# Helix and Loop Swaps in a Minibinder Against a MutT/Nudix Family Protein

The target is a MutT/nudix family protein from the TACK group.

Target sequence: MSVLLDGGSGRYRVLVVKRVESSIDPWSGDWALPGGRMEATDPDLRATAVRETLEETGIDLRSSAEFMFELDFFSPTNAPWMHVKPFAYRLLRHVDVRLSRELSDYVWVYLDDLRESIDQSGRPEFRLAGGGRIWGMTARILLAVKERLGYR

Starting minibinder sequence: DKAEQIREIVRAILSMDGLEAEEFFDALLEQFREVAAGMSPEDVEAAMDSAFEEQGDYFDDNFIENLKKELRAQ

Modelled complex:
């Protein structure tokens, strides 16, 4: 998956995308980071993150961004053999976001505006200004990105 | 214990956000099918219902109903 950052000098915003809402898809409407499954043509997970970002957002990380860092694997609590590896990129120029049909919205959120709260189950979440939330693995990844970049 | 494995798979599914589901749901369904194949349908249903009872109230009824339908199809 990709953590796409815009900005510098200590103030970054991150791109998050929203899935199209559907009454038959249990996870529809969630906010997430761009990303998806590795395909046989991908030489590594970083290549997967680049390809999925292009497919989902129209942003070509190879020409529009520079690689910053990778984080260690993240896993669901009860499925430690399942891995997501986040790759952070910083935009070098303005880009237009062109969502795939599976996505309904996007937002650039400043990392210092992501204020952690705790859900009813004791898990971290971020409340978005528009009323949505970021939770689960996405929230854990963004906490780690904030820590890596020196945010409180 | 196969019943506990079923409960753990259902708990993992119920703990996922949409990003985790996009990455892992099909793999968890495959694991569910493999474990369930060694169990009676009655035991599978009991293990599933136990896990859903633990956390089902947190989720919308349509979500739970659709997920149960998908798991039973395995």
């Amino acid at each position: 998956m990709s953590v796409l950052l815009d900005g510098g000098s200590g103030r970054y915003r991150v791109l998050v995308v929203k899935r199209v809402e559907s009454s038959i898809d249990p996870w529809s409407g969630d906010w997430a980071l761009p990303g998806g499954r590795m395909e046989a043509t991908d030489p590594d997970l970083r290549a997967t993150a680049v390809r999925e970002t292009l497919e989902e957002t129209g942003i070509d990380l190879r020409s529009s961004a520079e690689f910053m860092f990778e984080l260690d694997f993240f896993s669901p609590t009860n499925a430690p053999w399942m891995h997501v590896k986040p790759f952070a990129y910083r935009l070098l120029r303005h880009v237009d976001v062109r969502l795939s049909r599976e996505l309904s919205d996007y937002v650039w959120v400043y990392l210092d505006d992501l204020r952690e709260s705790i859900d009813q189950s004791g898990r971290p979440e971020f409340r978005l200004a528009g009323g949505g939330r970021i939770w689960g693995m996405t929230a854990r990844i963004l906490l780690a990105v904030k820590e890596r970049l020196g945010y409180r | 214990d196969k019943a506990e494995q079923i409960r753990e798979i259902v708990r993992a599914i119920l703990s996922m956000d949409g990003l985790e589901a996009e990455e892992f749901f099909d793999a968890l369904l495959e694991q569910f099918r493999e474990v369930a194949a060694g169990m009676s349908p009655e035991d599978v249903e009991a293990a599933m219902d136990s896990a859903f009872e633990e956390q089902g109230d947190y989720f919308d009824d349509n979500f739970i109903e659709n997920l149960k339908k998908e798991l039973r199809a395995q």

Both the structures and the changes in binding described here are computed by a model that scores predicted interfaces; none has been measured.

## Ala12 to Ile with Gly18 to Ala

The mutant carries Ala12 to Ile in helix 1 and Gly18 to Ala at the start of helix 2, and it is predicted to bind worse than the parent, here the starting design. The model finds no dependable placement on the target for either protein. There are therefore no trustworthy contacts to compare, and the result stays unexplained. The starting design remains the parent.

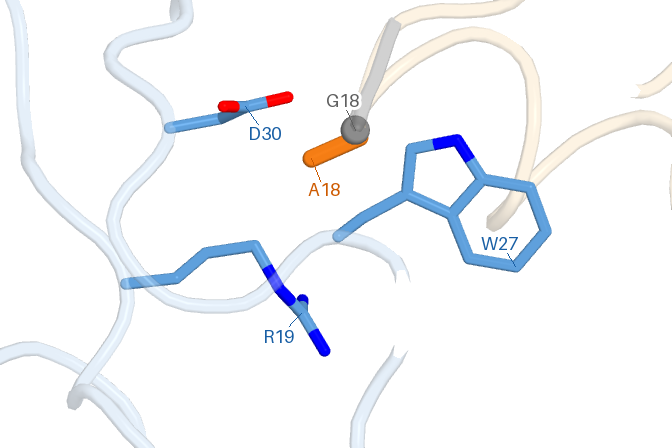
Close-up of the binder's Gly18 to Ala, with the old side chain in gray, the new one in orange and the target's Arg19, Trp27 and Asp30 in blue. Only one of the repeated predictions is pictured each time, with dashes for its possible hydrogen bonds; a bond that most other predictions lack is treated as absent in the text.

## Met16 to Trp with Gly18 to Lys and Asn66 to Tyr

Three swaps come together: Met16 to Trp in the loop between helices 1 and 2, Gly18 to Lys in helix 2, and Asn66 to Tyr in helix 4. The mutant ranks worse than the parent in the predictions. Again neither protein has a reliable modelled pose, so the contacts cannot say which swap matters or why. The starting design is still the parent.

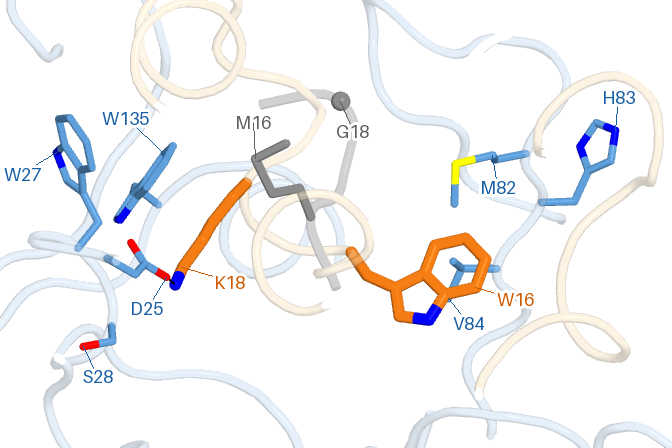
Close-up of the binder's Met16 to Trp and Gly18 to Lys, the old binder laid onto the new pose, with target residues including Trp27, Met82 and Trp135.

## Ala12 to Ile with Glu22 to Thr and Glu23 to Ile

This mutant joins Ala12 to Ile in helix 1 with Glu22 to Thr and Glu23 to Ile in helix 2, and it is predicted to bind far better than the parent. A clear modelled interface now appears. Ile12 lies against the target's Ala79 and Trp81, Thr22 hydrogen-bonds to Arg19, and Ile23 rests against Gly36 and Val84. A likely reason is that nonpolar side chains at 12 and 23 suit these largely nonpolar neighbors. The three swaps are not separated, so they share the credit. This mutant becomes the parent.

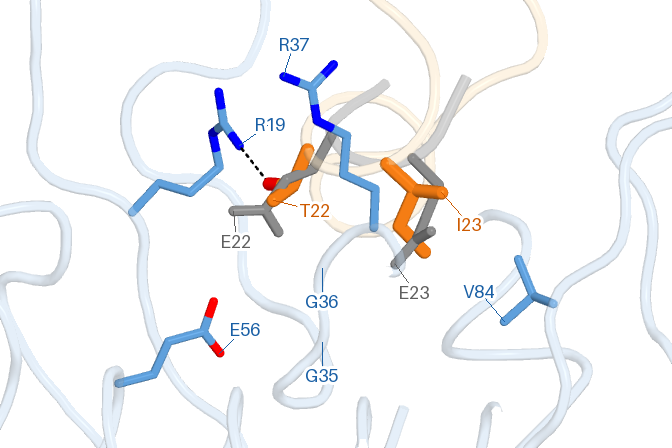
Close-up of the binder's Glu23 to Ile and Glu22 to Thr, with target residues including Arg19, Gly36 and Val84.

## Ser15 to Glu

Ser15 to Glu, in helix 1, is predicted to be harmless but no real help: the mutant ranks about level with the parent. Ser15 makes only slight contact with the target's Pro76, Thr77, Arg123 and Trp135. Glu15 sits more firmly against Thr77 and forms a salt bridge with Arg123. The opposite charges are a sensible match, yet the new contacts bring no clear predicted gain here. The parent is unchanged.

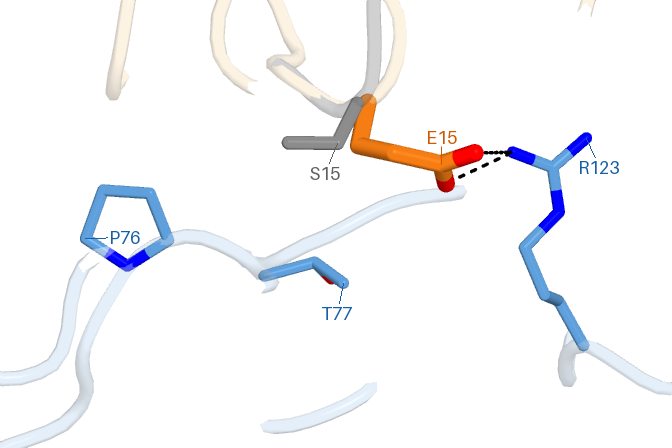
Close-up of the binder's Ser15 to Glu, with the target's Pro76, Thr77 and Arg123.

## Glu20 to Gln with Glu70 to Ala

With Glu20 to Gln in helix 2 and Glu70 to Ala in helix 4, the predicted effect is negative. In the parent, Glu20 lies against the target's Pro76 and Met137, and its side chain hydrogen-bonds to the backbone of Met137. Gln20 keeps only the packing against Met137. At position 70, Glu rests against Pro26, while Ala makes no steady contact, perhaps because it is too small. Asp17, Ile23 and Phe24 also each lose a contact. New ones elsewhere, including a salt bridge from the binder's Asp26 to the target's Arg37, do not make up for this. Neither swap can be blamed alone, and the parent stays.

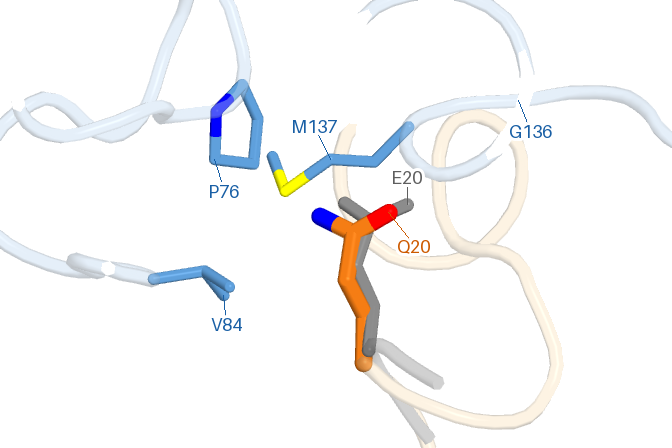
Close-up of the binder's Glu20 to Gln, with the target's Pro76, Val84, Gly136 and Met137.

## Asp17 to Leu

Asp17 to Leu, in the loop before helix 2, is predicted to be very harmful. Asp17 is one of the parent's busiest residues: it packs against the target's Trp135, Gly136 and Met137, and its side chain hydrogen-bonds to Thr138 and to the backbone of Met137 and Thr138. With Leu17 the model no longer gives a dependable pose. The probable cause is that Leu's nonpolar side chain cannot form those hydrogen bonds. The parent is kept.

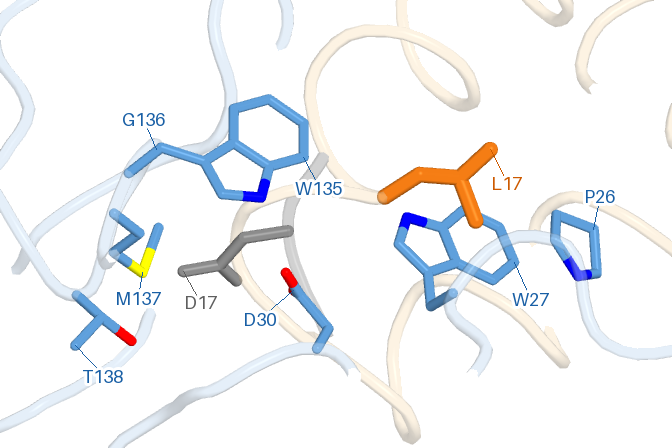
Close-up of the binder's Asp17 to Leu, the mutant laid onto the parent's pose, with target residues including Trp135, Met137 and Thr138.

## Leu28 to Val with Tyr58 to Ala and Leu67 to His

Leu28 to Val in helix 2, Tyr58 to Ala in a loop and Leu67 to His in helix 4 together give a mutant that is predicted to bind worse. Val28 still touches the target's Met82, as Leu28 does. His67 keeps the contact with Pro26 and adds Trp27, although the binder's Phe63 loses its own contact with Trp27. The clearest loss is at position 58, where Tyr rests against Gln120 and Ser121 and the much smaller Ala only grazes Ser121. That may contribute, but the swaps are not isolated. The parent does not change.

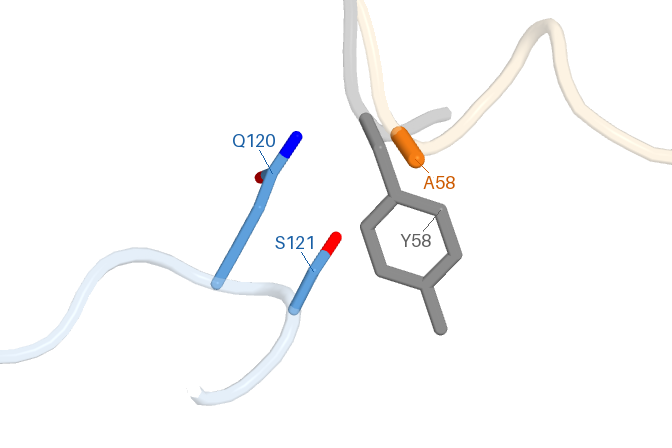
Close-up of the binder's Tyr58 to Ala, with the target's Gln120 and Ser121.

## Glu20 to Asp with Phe24 to Ile and Asp57 to Glu

This mutant combines Glu20 to Asp and Phe24 to Ile in helix 2 with Asp57 to Glu in a loop, and it ranks far worse than the parent in the predictions. Its modelled pose is no longer reliable. At stake are Glu20's contacts with the target's Pro76 and Met137, and those of Phe24 with Pro76, Met82, His83 and Val84. Asp57 only brushes Gln120. Asp is shorter than Glu, and Ile lacks Phe's aromatic ring, so either swap could weaken this patch; the data do not say which does. The parent holds.

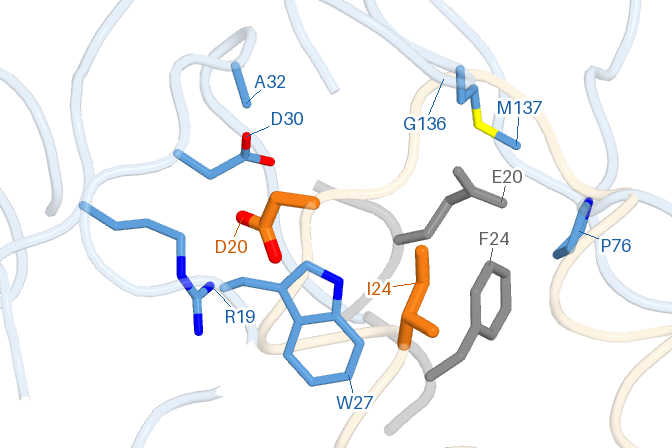
Close-up of the binder's Phe24 to Ile and Glu20 to Asp, the mutant laid onto the parent's pose, with target residues including Pro76, Gly136 and Met137.

## Gly18 to Ala

Tested alone, Gly18 to Ala is predicted to be helpful. The backbone of Gly18 hydrogen-bonds to the target's Arg19 and Asp30; Ala18 instead packs against Arg19, and neighboring Leu19 gains contact with Met137. The small nonpolar methyl group probably fills space that Gly leaves open. The same swap was part of a lower-ranked pair in the starting design, but that background had no dependable pose. The Ala18 mutant is the new parent.

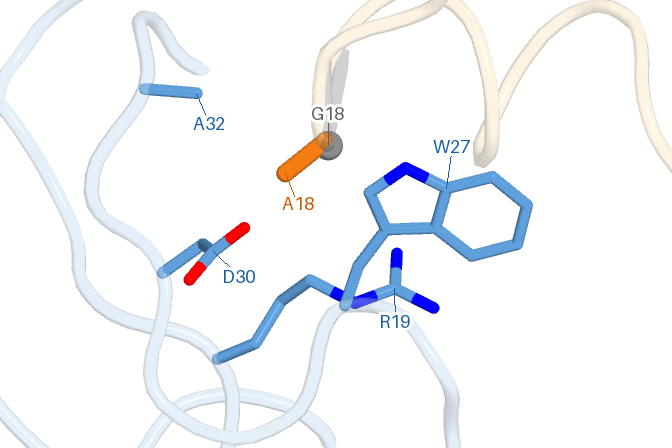
Close-up of the binder's Gly18 to Ala, with the target's Arg19, Trp27, Asp30 and Ala32.

## Ser15 to Glu with Ala27 to Glu and Tyr58 to Asp

Ser15 to Glu returns, now with Ala27 to Glu in helix 2 and Tyr58 to Asp in a loop, and the mutant is predicted to bind better than the parent. Glu15 again lies against the target's Thr77 and pairs with Arg123. Asp58 replaces Tyr58's packing against Ser121 with a hydrogen bond to the same residue, a reasonable match between polar groups. Position 27 has no steady target contact before or after. Since Ser15 to Glu alone was neutral in an earlier parent, the gain belongs to the group. All three swaps carry forward in the new parent.

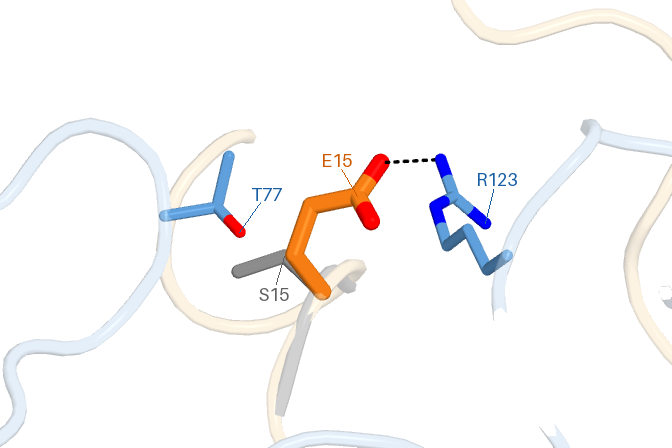
Close-up of the binder's Ser15 to Glu, with the target's Thr77 and Arg123.

## Leu19 to Met with Glu20 to Ala and Ile23 to Phe

Three helix 2 swaps, Leu19 to Met, Glu20 to Ala and Ile23 to Phe, make a mutant that ranks worse in the predictions. Leu19 contacts the target's Met1, Gly35 and Met137; Met19 keeps Met1 but shifts to Ala32 and Leu33. Ala20 loses Pro76, while Phe23 keeps Gly36 and Val84 and adds Met1 and Gly35. Elsewhere, Glu15 trades its salt bridge with Arg123 for hydrogen bonds around Thr77 and Asn78, and Asp17 loses one to the backbone of Met137. Losing that charge pairing may cost more than the added contacts return. No single swap can be blamed, and the parent remains.

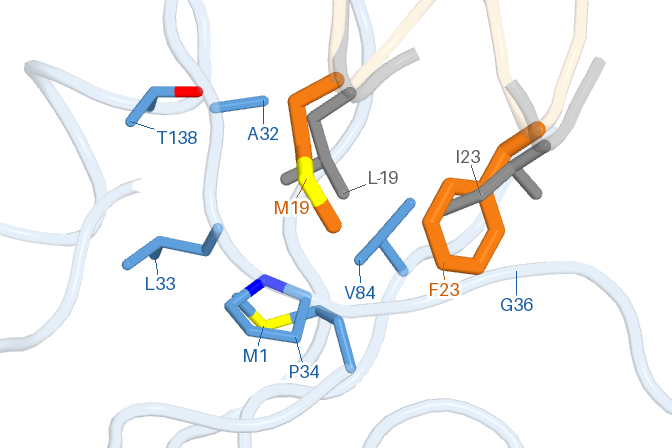
Close-up of the binder's Leu19 to Met and Ile23 to Phe, with target residues including Met1, Leu33 and Val84.

## Arg11 to Glu with Leu19 to Gly

With Arg11 to Glu in helix 1 and Leu19 to Gly in helix 2, the mutant is predicted to bind far worse. Residue 11 makes only marginal contact with the target's Asn78 in both versions. Gly19, lacking a side chain, gives up Leu19's packing against Met1, Gly35 and Met137 and merely grazes Met1 and Ala32. Glu15 also loses its contact with Thr77, while Ile23 and Phe24 gain one each. The missing nonpolar bulk at 19 is a plausible part of the cause. The parent stands.

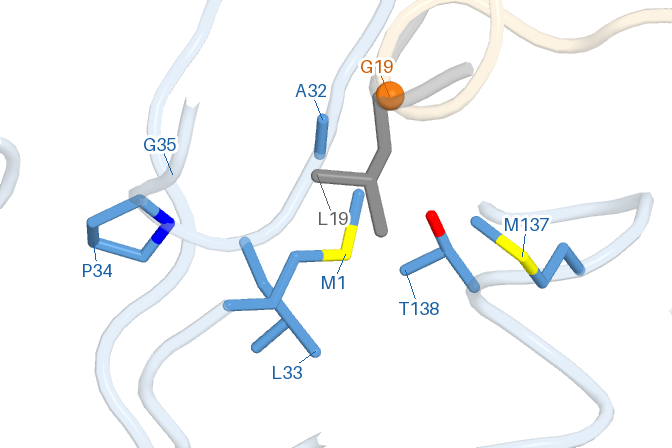
Close-up of the binder's Leu19 to Gly, with target residues including Met1, Gly35 and Met137.

## Ala18 to Val

Ala18 to Val, at the start of helix 2, has a strongly negative predicted effect. The contacts at the site do not explain it: Ala18 touches the target's Arg19 and Trp27, and Val18 touches both, plus Asp30 and Ala32. The only listed loss is a hydrogen bond from the side chain of the binder's Asn66 to the backbone of Asp25. Val's extra bulk may crowd a tight spot, but this is a guess. The parent keeps Ala18.

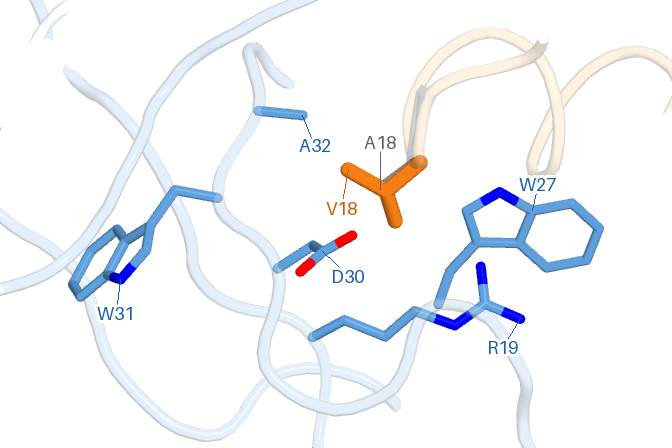
Close-up of the binder's Ala18 to Val, with the target's Arg19, Trp27, Asp30, Trp31 and Ala32.

## Leu19 to Gly

On its own, Leu19 to Gly is predicted to be harmful. This mutant isolates the position: the packing against the target's Met1, Gly35 and Met137 shrinks to a light touch on Met1 and Ala32. Ala18 gains contact with Asp30 and Ile23 with Met1, but neither compensates. Leu19's nonpolar side chain therefore seems to matter in its own right. The drop is smaller than when Arg11 to Glu came along, which hints that the charge reversal at 11 may do harm too. The parent is retained.

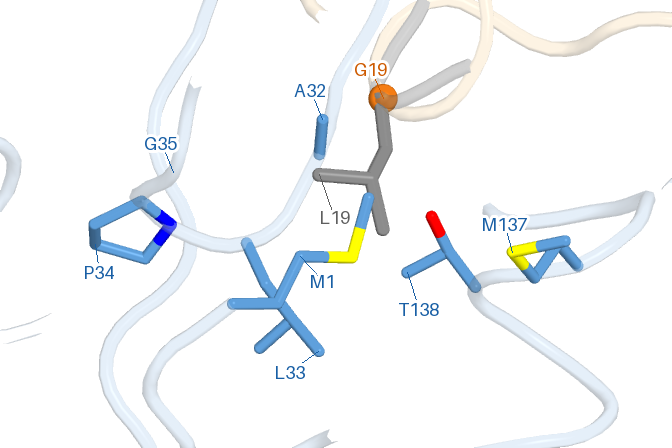
Close-up of the binder's Leu19 to Gly in the single mutant, with target residues including Met1, Ala32 and Met137.

## Asp17 to Gln

Asp17 to Gln, back in the loop before helix 2, yields a mutant predicted to bind far worse. Gln is polar and can hydrogen-bond, yet the reliable pose disappears, and with it the contacts to the target's Trp135, Gly136, Met137 and Thr138. Gln is longer than Asp and carries no charge, so polarity alone seems not to be enough at this position. The parent is not replaced.

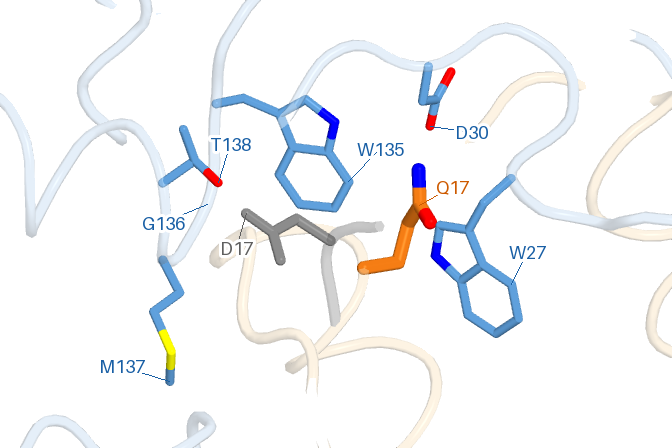
Close-up of the binder's Asp17 to Gln, the mutant laid onto the parent's pose, with target residues including Trp135, Met137 and Thr138.

## Ile13 to Val with Leu19 to Gly

Here Ile13 to Val in helix 1 accompanies Leu19 to Gly in helix 2, and the mutant ranks worse than the parent in the predictions. Val13 keeps Ile13's contact with the target's Trp27, as a similar nonpolar side chain might. Gly19 again loses firm packing, leaving only faint contact with Met1, Ala32 and Met137. The result resembles that of Leu19 to Gly alone, so the change at 13 adds no obvious effect. The parent stays in place.

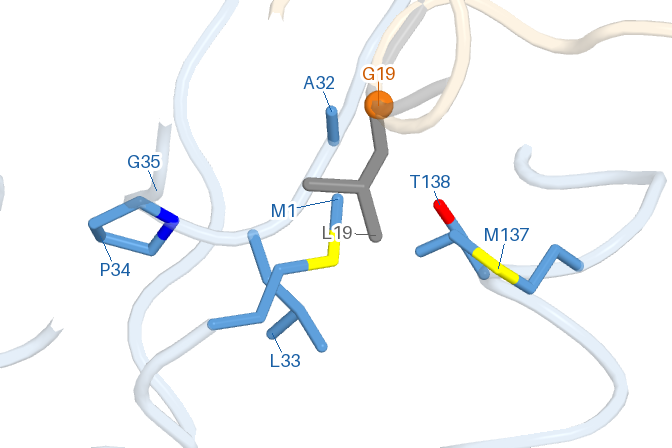
Close-up of the binder's Leu19 to Gly in the mutant that also carries Ile13 to Val, with target residues including Met1, Gly35 and Met137.

## Phe32 to Tyr with Glu70 to Val

Phe32 to Tyr in helix 2 and Glu70 to Val in helix 4 together are predicted to be helpful. Residue 32 has no steady target contact in either form. Glu70 just reaches the target's Ile24, whereas Val70 packs against Pro26, a sensible pairing of nonpolar groups. The binder's Asn66 loses contacts with Ile24 and Asp25. Only position 70 shows a gain at the interface, but Tyr32 cannot be ruled out as a contributor. Both swaps pass into the new parent.

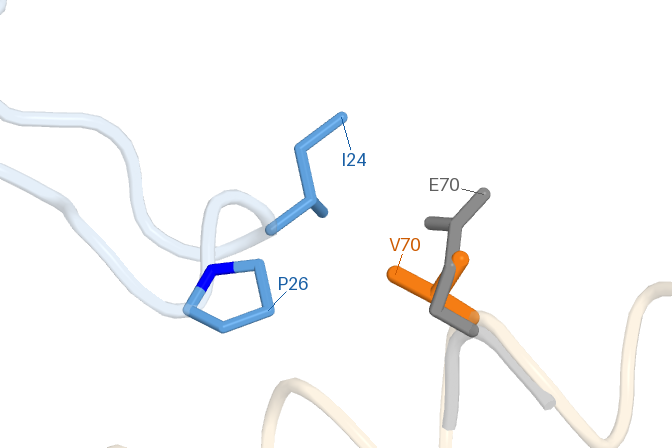
Close-up of the binder's Glu70 to Val, with the target's Ile24 and Pro26.

## Leu67 to Val

Leu67 to Val, in helix 4, has a predicted effect close to zero. Both side chains rest against the target's Pro26, and a somewhat smaller nonpolar group appears to serve about as well. The parent keeps Leu67.

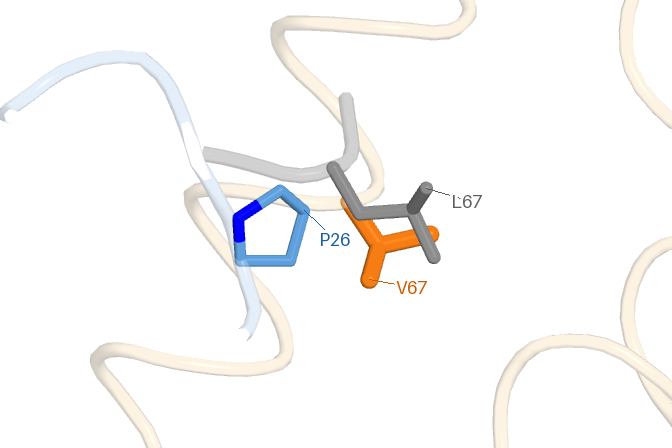
Close-up of the binder's Leu67 to Val, with the target's Pro26.

## Asp17 to Ser with Phe24 to Thr and Glu27 to Gln

The mutant carries Asp17 to Ser in the loop, with Phe24 to Thr and Glu27 to Gln in helix 2, and it is predicted to bind far worse than the parent. No dependable pose remains. Asp17's network around the target's Trp135 to Thr138 is put at risk, as is Phe24's packing against Pro76, Met82 and Val84. Glu27 only skims Arg37. Ser is small and uncharged, and Thr lacks Phe's large aromatic surface, so both may contribute. The parent is not displaced.

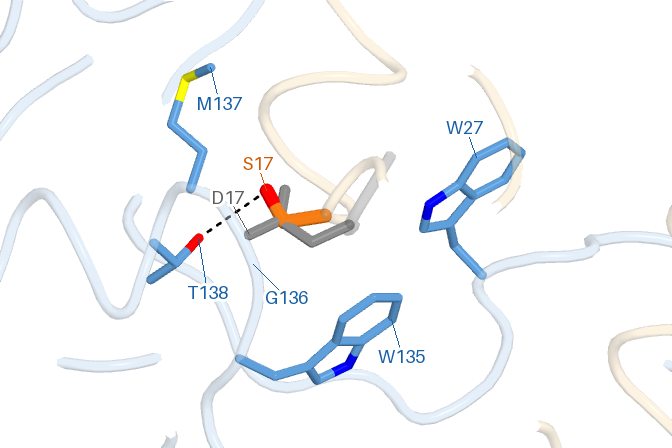
Close-up of the binder's Asp17 to Ser, with the target's Trp27, Trp135, Gly136, Met137 and Thr138.

## The Best Design

The best design overall is the mutant that added Tyr32 and Val70. It also carries Ile12, Glu15, Ala18, Thr22, Ile23, Glu27 and Asp58, and it is predicted to bind far better than the starting design, with a confident modelled interface.

Final minibinder sequence: DKAEQIREIVRIILEMDALEATIFFDELLEQYREVAAGMSPEDVEAAMDSAFEEQGDDFDDNFIENLKKVLRAQ

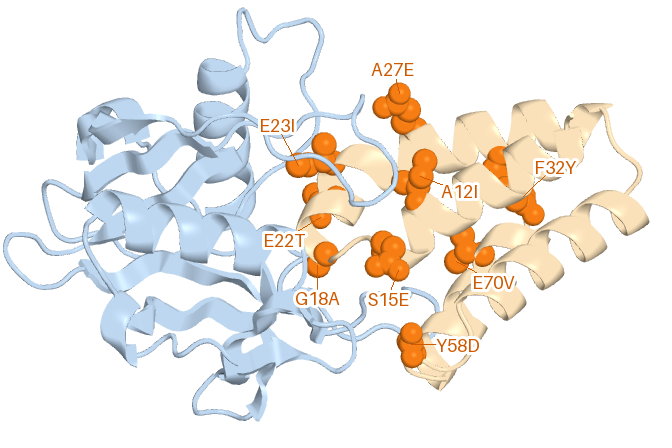
The whole final complex, with the target in pale blue, the binder in pale orange and the side chains that differ from the start as orange spheres.

## What This Target Wants from a Binder

The predictions favor an Asp at binder position 17, facing the target's Trp135 to Thr138. Leu and Gln each fail badly there alone, and Ser does so alongside other swaps. Next to it, position 18 favors a small Ala over Gly or the bulkier Val. Position 19 favors Leu against Met1, Gly35 and Met137: Gly is worse alone, while Met is tested only in a group.

Further along helix 2, Glu20 and Phe24 look worth keeping beside Pro76, though every change at either came with others. Ile12, Thr22 and Ile23 arrived together with a large predicted gain, which supports nonpolar side chains near Ala79, Trp81 and Val84 and a polar one near Arg19, without ranking the three.

At the edges, an acidic residue at 15 suits Arg123, but its benefit shows only in company. Asp58 near Ser121 carries the same doubt. Around Pro26, nonpolar side chains are favored: Leu and Val are about equal at 67, and Val70 came with a gain shared with Tyr32.

The main things to avoid are losing Asp17, stripping the side chain from position 19 and adding bulk at 18. More contacts do not guarantee a better prediction, as Val18 shows.